# Mutants of a minibinder against a YceI-like protein

The target was a bacterial lipid/polyisoprenoid-binding YceI-like domain-containing protein.

Target sequence: MSIRLGALLLLAASQAIPADGGTQQRKCRVTVRAIAATSGADNGSIDPKLAPIAQNLREFSKDFRPKTFRLVSEETNDLDWKKQAQVELPGSRSLQVEPREMGSDGRIKVHLELLGEHPQHSRKLHTDYSIQRGGTIFVGGLRLVPERPDEGMLLIAVTAQSVE

Starting binder sequence: EIFIYQPYKKKGIKIRTFNIGDRVLVWIYPDNESQDSAIRYILDKSKFKDQSEIEKKIKELYLEFIAQ

Predicted starting complex, target first:
Amino acid sequence: MSIRLGALLLLAASQAIPADGGTQQRKCRVTVRAIAATSGADNGSIDPKLAPIAQNLREFSKDFRPKTFRLVSEETNDLDWKKQAQVELPGSRSLQVEPREMGSDGRIKVHLELLGEHPQHSRKLHTDYSIQRGGTIFVGGLRLVPERPDEGMLLIAVTAQSVE
Amino acid sequence: EIFIYQPYKKKGIKIRTFNIGDRVLVWIYPDNESQDSAIRYILDKSKFKDQSEIEKKIKELYLEFIAQ
């Protein structure tokens, strides 16, 4: 067991309450949303189908240029820990997600691999990342349409939650 | 260039992380202020063993921020 993440003695002496381990052999629900993010319109809008992550998208729009968000695809997988799913993305790209463990701090460690378009499927991203339970991270920097730079950004939202 | 962006908030302080290439950018600012007031850090990933050590550093930066 590693306490390096949660027990930073070099930090303040604030209450370091040990996380209740409440060990669970439950699944991890991973929702991957492919989102078309554009910045042509002056008002910005969020597709009603993106309501579950609308607050996260508003925060994104404060930090990045795109202001308009439309859902392209959504896939939810209830995964056993350390099992992966491959989620298809626009432009013949895909994201492999593998929830690895829930840490003592309640965060879900997820392995992410972003694969480029057919046929090479070059690995554009491979990393572990900790997501707050029920939280969302964004993967960006991709064109919505690989051959057309003016068609906007592909934004990938990954939401992770522990479930029974 | 591909990035991972994670916005979150802790006790009235917004923390935004922007993981790109060999760096992690960290912006810290009070919830009631604009991002223009953010203190910005650049973390070199090569200086850390893994992502969990980067997260430890971000927590240290947060604690320094609230100590002011």
């Amino acid at each position: 067991m590693s306490i390096r993440l949660g027990a930073l003695l070099l930090l303040a002496a604030s209450q370091a309450i040990p996380a209740d381990g409440g060990t669970q052999q439950r699944k991890c629900r991973v929702t991957v949303r492919a989102i078309a993010a554009t910045s042509g319109a002056d008002n910005g809008s969020i597709d009603p189908k993106l309501a579950p992550i609308a607050q996260n998208l508003r925060e994104f729009s404060k930090d990045f240029r795109p202001k308009t968000f439309r859902l392209v695809s959504e896939e939810t997988n209830d995964l056993d820990w350390k099992k992966q799913a491959q989620v298809e993305l626009p432009g013949s790209r895909s994201l492999q997600v593998e929830p690895r463990e829930m840490g003592s701090d309640g965060r879900i460690k997820v392995h992410l691999e972003l694969l480029g378009e057919h046929p090479q499927h070059s690995r554009k991203l491979h990393t572990d990342y900790s997501i707050q339970r029920g939280g969302t991270i964004f993967v960006g920097g991709l064109r919505l349409v690989p051959e057309r730079p003016d068609e906007g950004m592909l934004l990938i939202a990954v939401t992770a939650q522990s479930v029974e | 260039e591909i990035f991972i962006y994670q916005p979150y908030k802790k006790k009235g302080i917004k923390i935004r992380t922007f993981n790109i290439g060999d760096r992690v950018l960290v912006w810290i600012y009070p919830d009631n202020e604009s991002q223009d007031s953010a203190i910005r850090y650049i973390l070199d990933k090569s200086k850390f063993k893994d992502q969990s050590e980067i997260e430890k550093k971000i927590k240290e930066l947060y604690l320094e921020f609230i100590a002011q």

All structures and changes in binding described here came from computation, not measurement.

## 1. Positions 3, 18, 53 and 63

The binder received proline in place of Phe3, arginine in place of Phe18, and histidine in place of both Glu53 and Leu63. This mutant ranked far lower than the start and had no reliable pose.

Phe3, in the binder's first strand, had packed against target Phe60, Phe64, Gly140 and Gly141, with a backbone hydrogen bond to Gly140. Binder Phe18 had also touched target Phe64. Proline lacks an amide hydrogen, so strand pairing may have suffered along with aromatic packing.

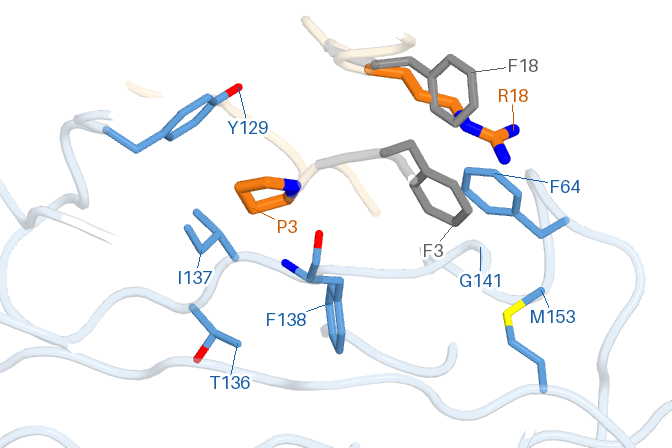
Proline in place of Phe3 and arginine in place of Phe18, overlaid on the earlier pose, with old side chains gray, new ones orange and target residues, including Phe64 and Phe138, blue. Throughout, dashed lines are the polar contacts of just the one model drawn; the discussion ignores those that don't recur across predictions.

## 2. Positions 1, 5, 56 and 63

With valine in place of Glu1, arginine in place of Tyr5, leucine in place of Lys56 and lysine in place of Leu63, the mutant ranked far worse than the start.

Binder Tyr5 had lain against target Phe60, Phe64 and Phe138 while hydrogen-bonding to Asp63 and the backbone of Glu59. The new contacts were uncertain, but a flexible, charged arginine probably suited that aromatic patch poorly.

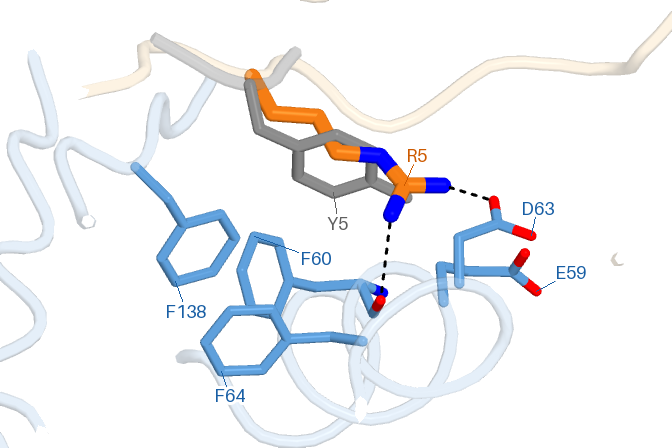
Arginine in place of Tyr5, with target Glu59, Phe60, Asp63, Phe64 and Phe138.

## 3. Positions 3 and 55

Threonine in place of Phe3 and asparagine in place of Glu55 gave a much poorer predicted binder, with no dependable placement on the target.

Threonine suits strands but cannot cover the surface that a phenyl ring does. Neutral asparagine could not reproduce the salt bridge from binder Glu55 to target Arg107. Either loss could have mattered.

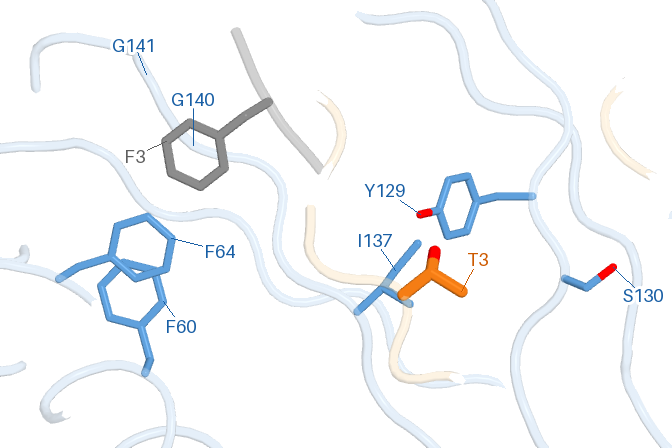
Threonine in place of Phe3, overlaid on the earlier pose, with target Phe60, Phe64 and Gly140.

## 4. Positions 2 and 3

This mutant carried phenylalanine in place of Ile2 and asparagine in place of Phe3. It ranked far lower than the start.

Ile2, just before the binder's first strand, had rested against target Leu114, Lys124, Leu125 and Leu142. No clear pose emerged, suggesting that a ring at position 2 could not make up for one lost next door.

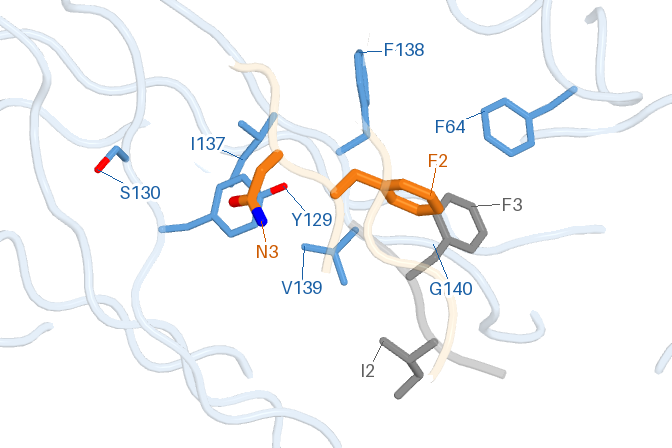
Phenylalanine in place of Ile2 and asparagine in place of Phe3, overlaid on the earlier pose, with target Phe64, Phe138 and Gly140.

## 5. Positions 2, 3, 55 and 60

Tyrosine in place of Ile2, asparagine in place of Phe3, tryptophan in place of Glu55 and arginine in place of Glu60 together ranked far worse.

The binder again gave up both the Phe3 ring and the charge that paired with target Arg107. Its placement was uncertain, and aromatic bulk elsewhere apparently did not compensate.

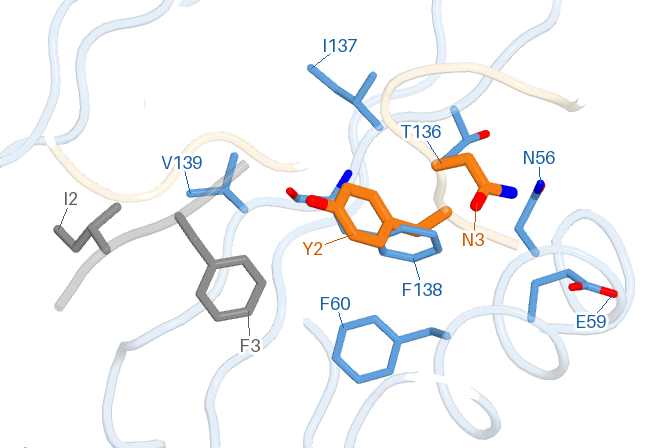
Tyrosine in place of Ile2 and asparagine in place of Phe3, overlaid on the earlier pose, with target Phe60 and Phe138.

## 6. Positions 1, 3, 4 and 56

The replacements were asparagine in place of Glu1, valine in place of Phe3, and methionine in place of both Ile4 and Lys56. The mutant ranked far lower and lacked a trustworthy pose.

Binder Ile4 had packed against target Leu125, Tyr129 and Ile137. Positions 3 and 4 both stayed hydrophobic, so size and shape probably mattered too.

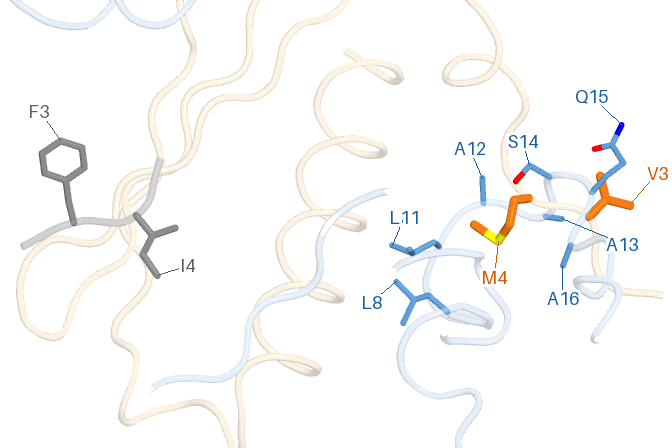
Valine in place of Phe3 and methionine in place of Ile4, overlaid on the earlier pose, with target Leu8, Leu11 and Ala12.

## 7. Positions 3, 18, 60 and 63

Isoleucine in place of Phe3, aspartate in place of Phe18, arginine in place of Glu60 and tyrosine in place of Leu63 made a far poorer predicted binder.

Both discarded rings had contacted target Phe64, whereas the two helix residues had no stable partner. Lost aromatic packing was therefore the likelier cause, though the mutant could not be placed reliably.

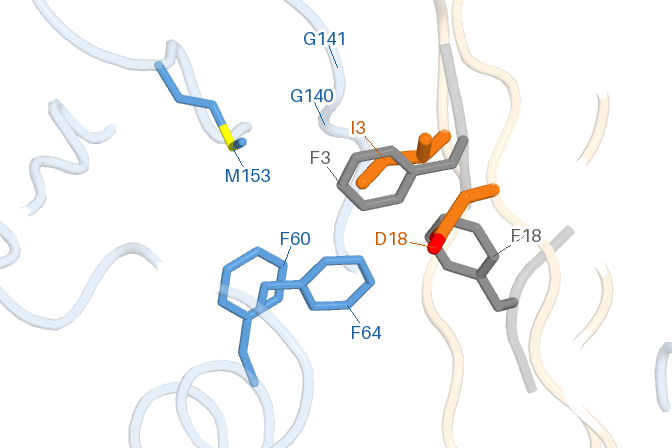
Isoleucine in place of Phe3 and aspartate in place of Phe18, with target Phe60, Phe64 and Met153.

## 8. Positions 27, 51, 53 and 63

With lysine in place of Trp27, tyrosine in place of Gln51, and tryptophan in place of both Glu53 and Leu63, the mutant ranked lower than the start. Its pose was unresolved.

Binder Gln51 had leaned on target Tyr129, while Trp27, in the binder's third strand, had only grazed target Asp63. These modest contacts explained little, and the binder's own fold may have been disturbed.

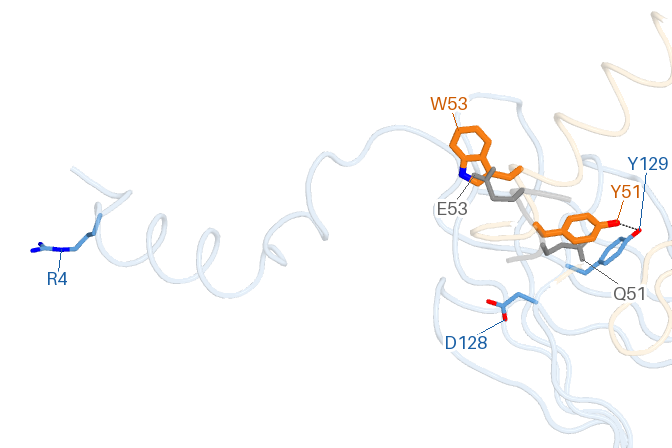
Tyrosine in place of Gln51 and tryptophan in place of Glu53, with target Arg4, Asp128 and Tyr129.

## 9. Positions 2, 5, 51 and 63

This mutant combined arginine in place of Ile2, glutamine in place of Tyr5, isoleucine in place of Gln51 and phenylalanine in place of Leu63. It ranked far worse, without a convincing pose.

Glutamine can form hydrogen bonds but offers the target's phenylalanines no ring. Arginine also put a charge where the binder had met target leucines. Both plausibly contributed.

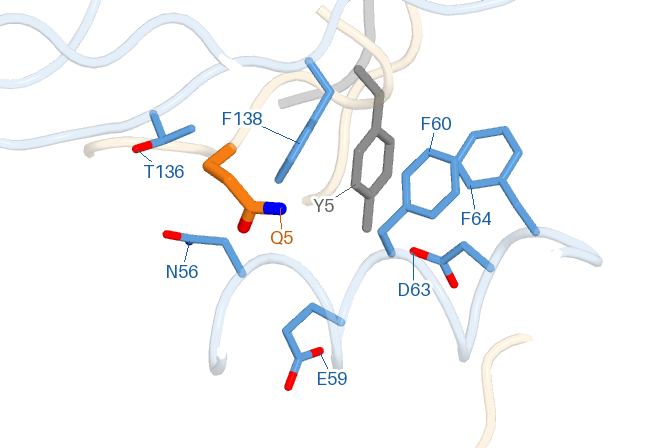
Glutamine in place of Tyr5, overlaid on the earlier pose, with target Phe60, Asp63 and Phe138.

## 10. Positions 2, 4, 14 and 29

Arginine in place of Ile2, alanine in place of Ile4, glutamate in place of Lys14 and methionine in place of Tyr29 produced a much poorer predicted binder.

Binder Lys14 had formed a salt bridge with target Glu59, which glutamate would tend to repel, and both isoleucines had supplied hydrophobic packing. Keeping binder Phe3 and Tyr5 was not enough to secure a pose.

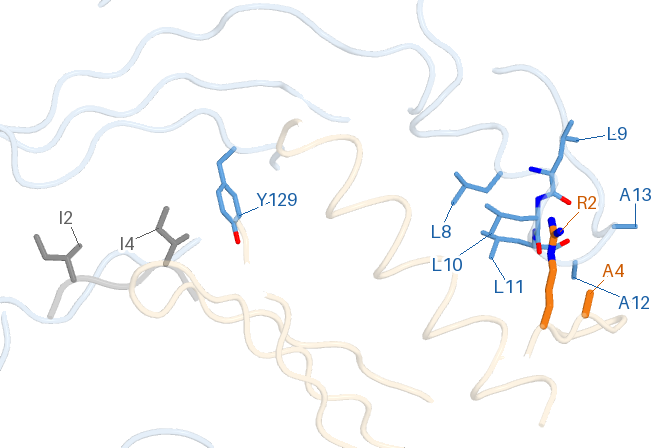
Arginine in place of Ile2 and alanine in place of Ile4, overlaid on the earlier pose, with target Leu8, Leu11 and Tyr129.

## 11. Positions 2, 3, 4 and 5

The binder took aspartate in place of Ile2, leucine in place of Phe3, methionine in place of Ile4 and lysine in place of Tyr5. It ranked far lower.

This stretch had paired with a target strand through backbone hydrogen bonds to Phe138 and Gly140. No reliable arrangement remained, suggesting that the pairing needed support from well-fitting side chains.

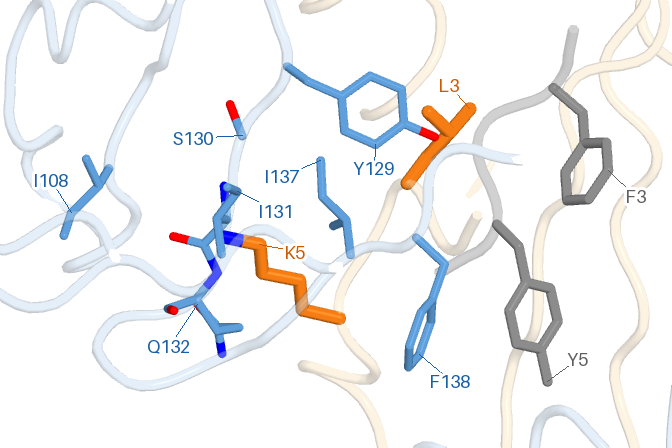
Leucine in place of Phe3 and lysine in place of Tyr5, overlaid on the earlier pose, with target Tyr129, Ile137 and Phe138.

## 12. Positions 19 and 60

Aspartate in place of Asn19 and lysine in place of Glu60 ranked worse, leaving the start as the best design so far.

Aspartate kept the packing against target Tyr129 and added a hydrogen bond to it, while binder position 60 had no lasting contact before or after. Elsewhere, binder Phe3 lost its packing with target Phe60, as did binder Gln6 with target Tyr129. Those losses may have outweighed the new bond.

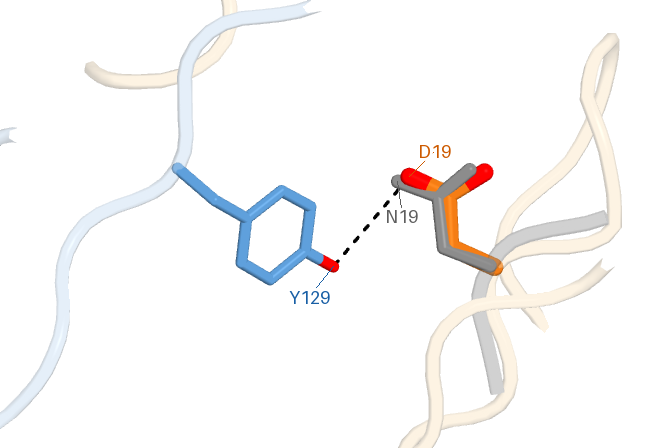
Aspartate in place of Asn19, with target Tyr129.

## 13. Positions 6, 18, 51 and 52

With methionine in place of Gln6, alanine in place of Phe18, lysine in place of Gln51 and asparagine in place of Ser52, the mutant was a poorer predicted binder.

Both binder glutamines had touched target Tyr129, and Gln6 had also reached target Ile137. Alanine was probably too short to retain the contact with target Phe64, although an uncertain pose left the cause open.

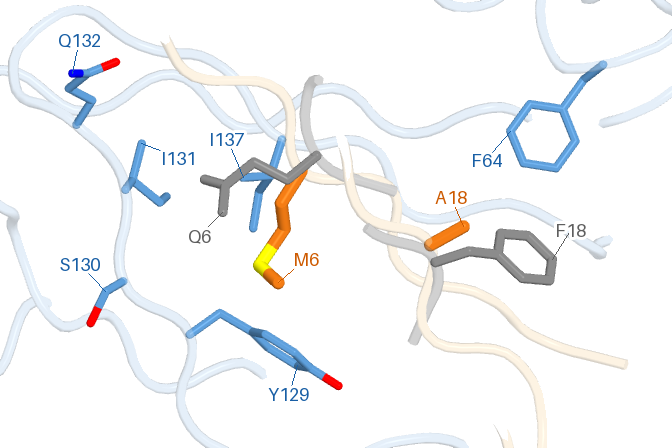
Methionine in place of Gln6 and alanine in place of Phe18, with target Phe64, Tyr129 and Ile137.

## 14. Positions 11 and 60

This mutant carried asparagine in place of Lys11 and lysine in place of Glu60. It ranked far higher and became the best design so far, with both replacements carried forward.

Neither position 11, in a loop, nor position 60, in the helix, held a steady target contact before or after. The pose shifted and binder Pro7 gained packing against target Asn56, but the contacts did not explain so large a gain. Lys60 had also appeared in mutant 12, so it did not guarantee improvement.

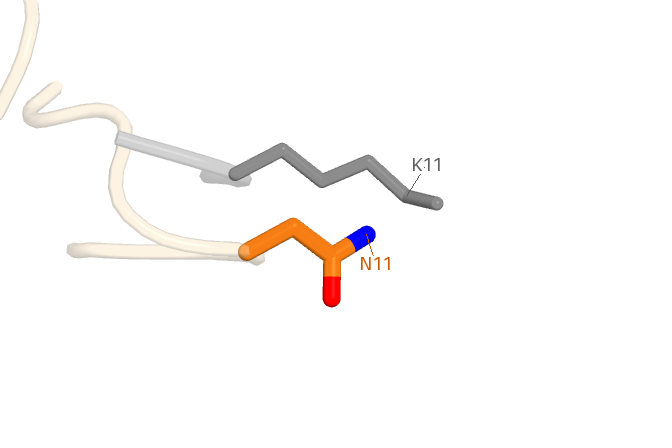
Asparagine in place of Lys11, with no target residue near enough to draw.

## 15. Positions 2, 3, 16 and 55

Valine in place of Ile2, aspartate in place of Phe3, glutamate in place of Arg16 and lysine in place of Glu55 ranked far worse than the best design so far. None was kept.

Binder Arg16 had packed against target Glu59, and binder Glu55 had paired with target Arg107 and hydrogen-bonded to Ser130. No dependable pose was found, but both charge reversals risked repulsion, and aspartate probably fitted the aromatic patch poorly.

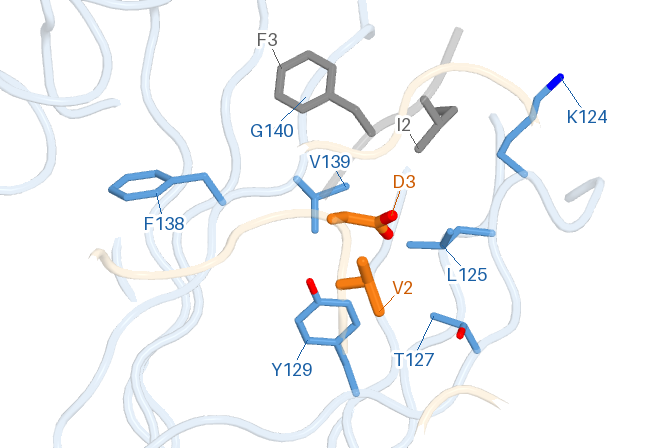
Aspartate in place of Phe3 and valine in place of Ile2, overlaid on the earlier pose, with target Leu125, Phe138 and Gly140.

## 16. Positions 7 and 52

With serine in place of Pro7 and aspartate in place of Ser52, the mutant ranked better and became the best design so far.

Proline had packed against target Asn56 and Phe138, whereas serine only brushed Asn56 and Glu59. Helix position 52, previously without a stable partner, gained a salt bridge to target Lys109. The pose also shifted, adding hydrogen bonds from binder Gln6 and Arg16 to the backbones of target Gln132 and Glu59, respectively, and from binder Thr17 to target Tyr129. The salt bridge plausibly helped, but neither replacement was tested alone.

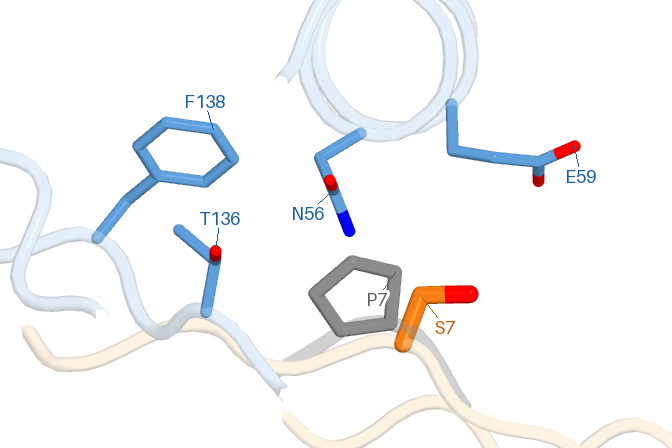
Serine in place of Pro7, with target Asn56, Glu59, Thr136 and Phe138.

## 17. Positions 7, 13, 16 and 59

Proline in place of Ser7, valine in place of Ile13, lysine in place of Arg16 and aspartate in place of Lys59 gave a better predicted binder than the best design so far. All four were kept.

The restored proline packed against target Asn56, Glu59 and Phe138. Binder Lys16 lost arginine's hydrogen bond to the backbone of target Glu59, but kept the salt bridges to Glu59 and Asp63 and packed against both. Binder Asp59 paired with target Arg107, where lysine had made no steady contact, and position 13 remained without a partner.

Binder Tyr5 and Lys14 also gained packing against target Glu59, while binder Lys10 came near the like charge of target Arg107. Added packing and charge pairing may have shared the credit.

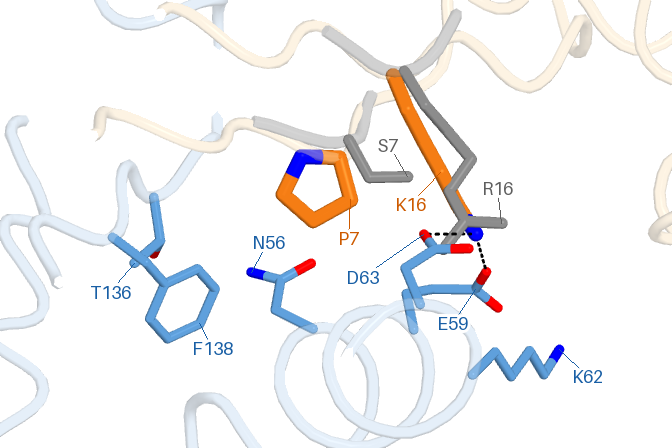
Lysine in place of Arg16 and proline in place of Ser7, with target Asn56, Glu59, Asp63 and Phe138.

## What the predictions favored

Mutant 17 was the best overall, ranking far higher than the start with a confidently predicted interface. It differed from the start by Asn11, Val13, Lys16, Asp52, Asp59 and Lys60.

Final binder sequence: EIFIYQPYKKNGVKIKTFNIGDRVLVWIYPDNESQDSAIRYILDKSKFKDQDEIEKKIDKLYLEFIAQ

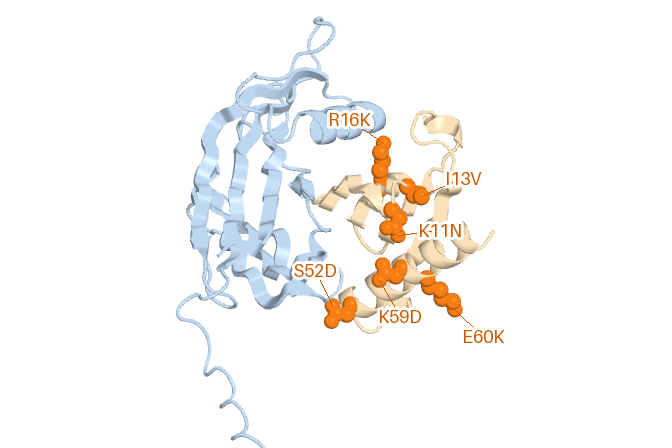
The whole final complex, with the target pale blue, the binder pale orange and side chains that differ from the start as orange spheres.

The predictions favored a binder strand paired with the target backbone at Phe138 and Gly140. Aromatic Phe3 and Tyr5, supported by Phe18, covered the target's patch of Phe60, Phe64 and Phe138, and the tyrosine also hydrogen-bonded to target Asp63. Hydrophobic Ile2 and Ile4 together met target Leu125, Tyr129, Ile137 and Leu142. Pro7 added packing but appeared dispensable.

Around this core, the highest-ranked design used complementary charges. Binder Lys14 and Lys16 faced the target's acidic Glu59 and Asp63 region, while Asp52 and Asp59 on the binder helix faced target Lys109 and Arg107. Binder Glu55 hydrogen-bonded to target Ser130.

The predictions disfavored every mutant that removed the ring at binder position 3, 5 or 18, put a charge at position 2, or reversed the charge at position 14, 16 or 55. Because replacements always came in groups, these preferences were inferences. Together they favored preserving the aromatic and hydrophobic strand and matching the target's charges around it.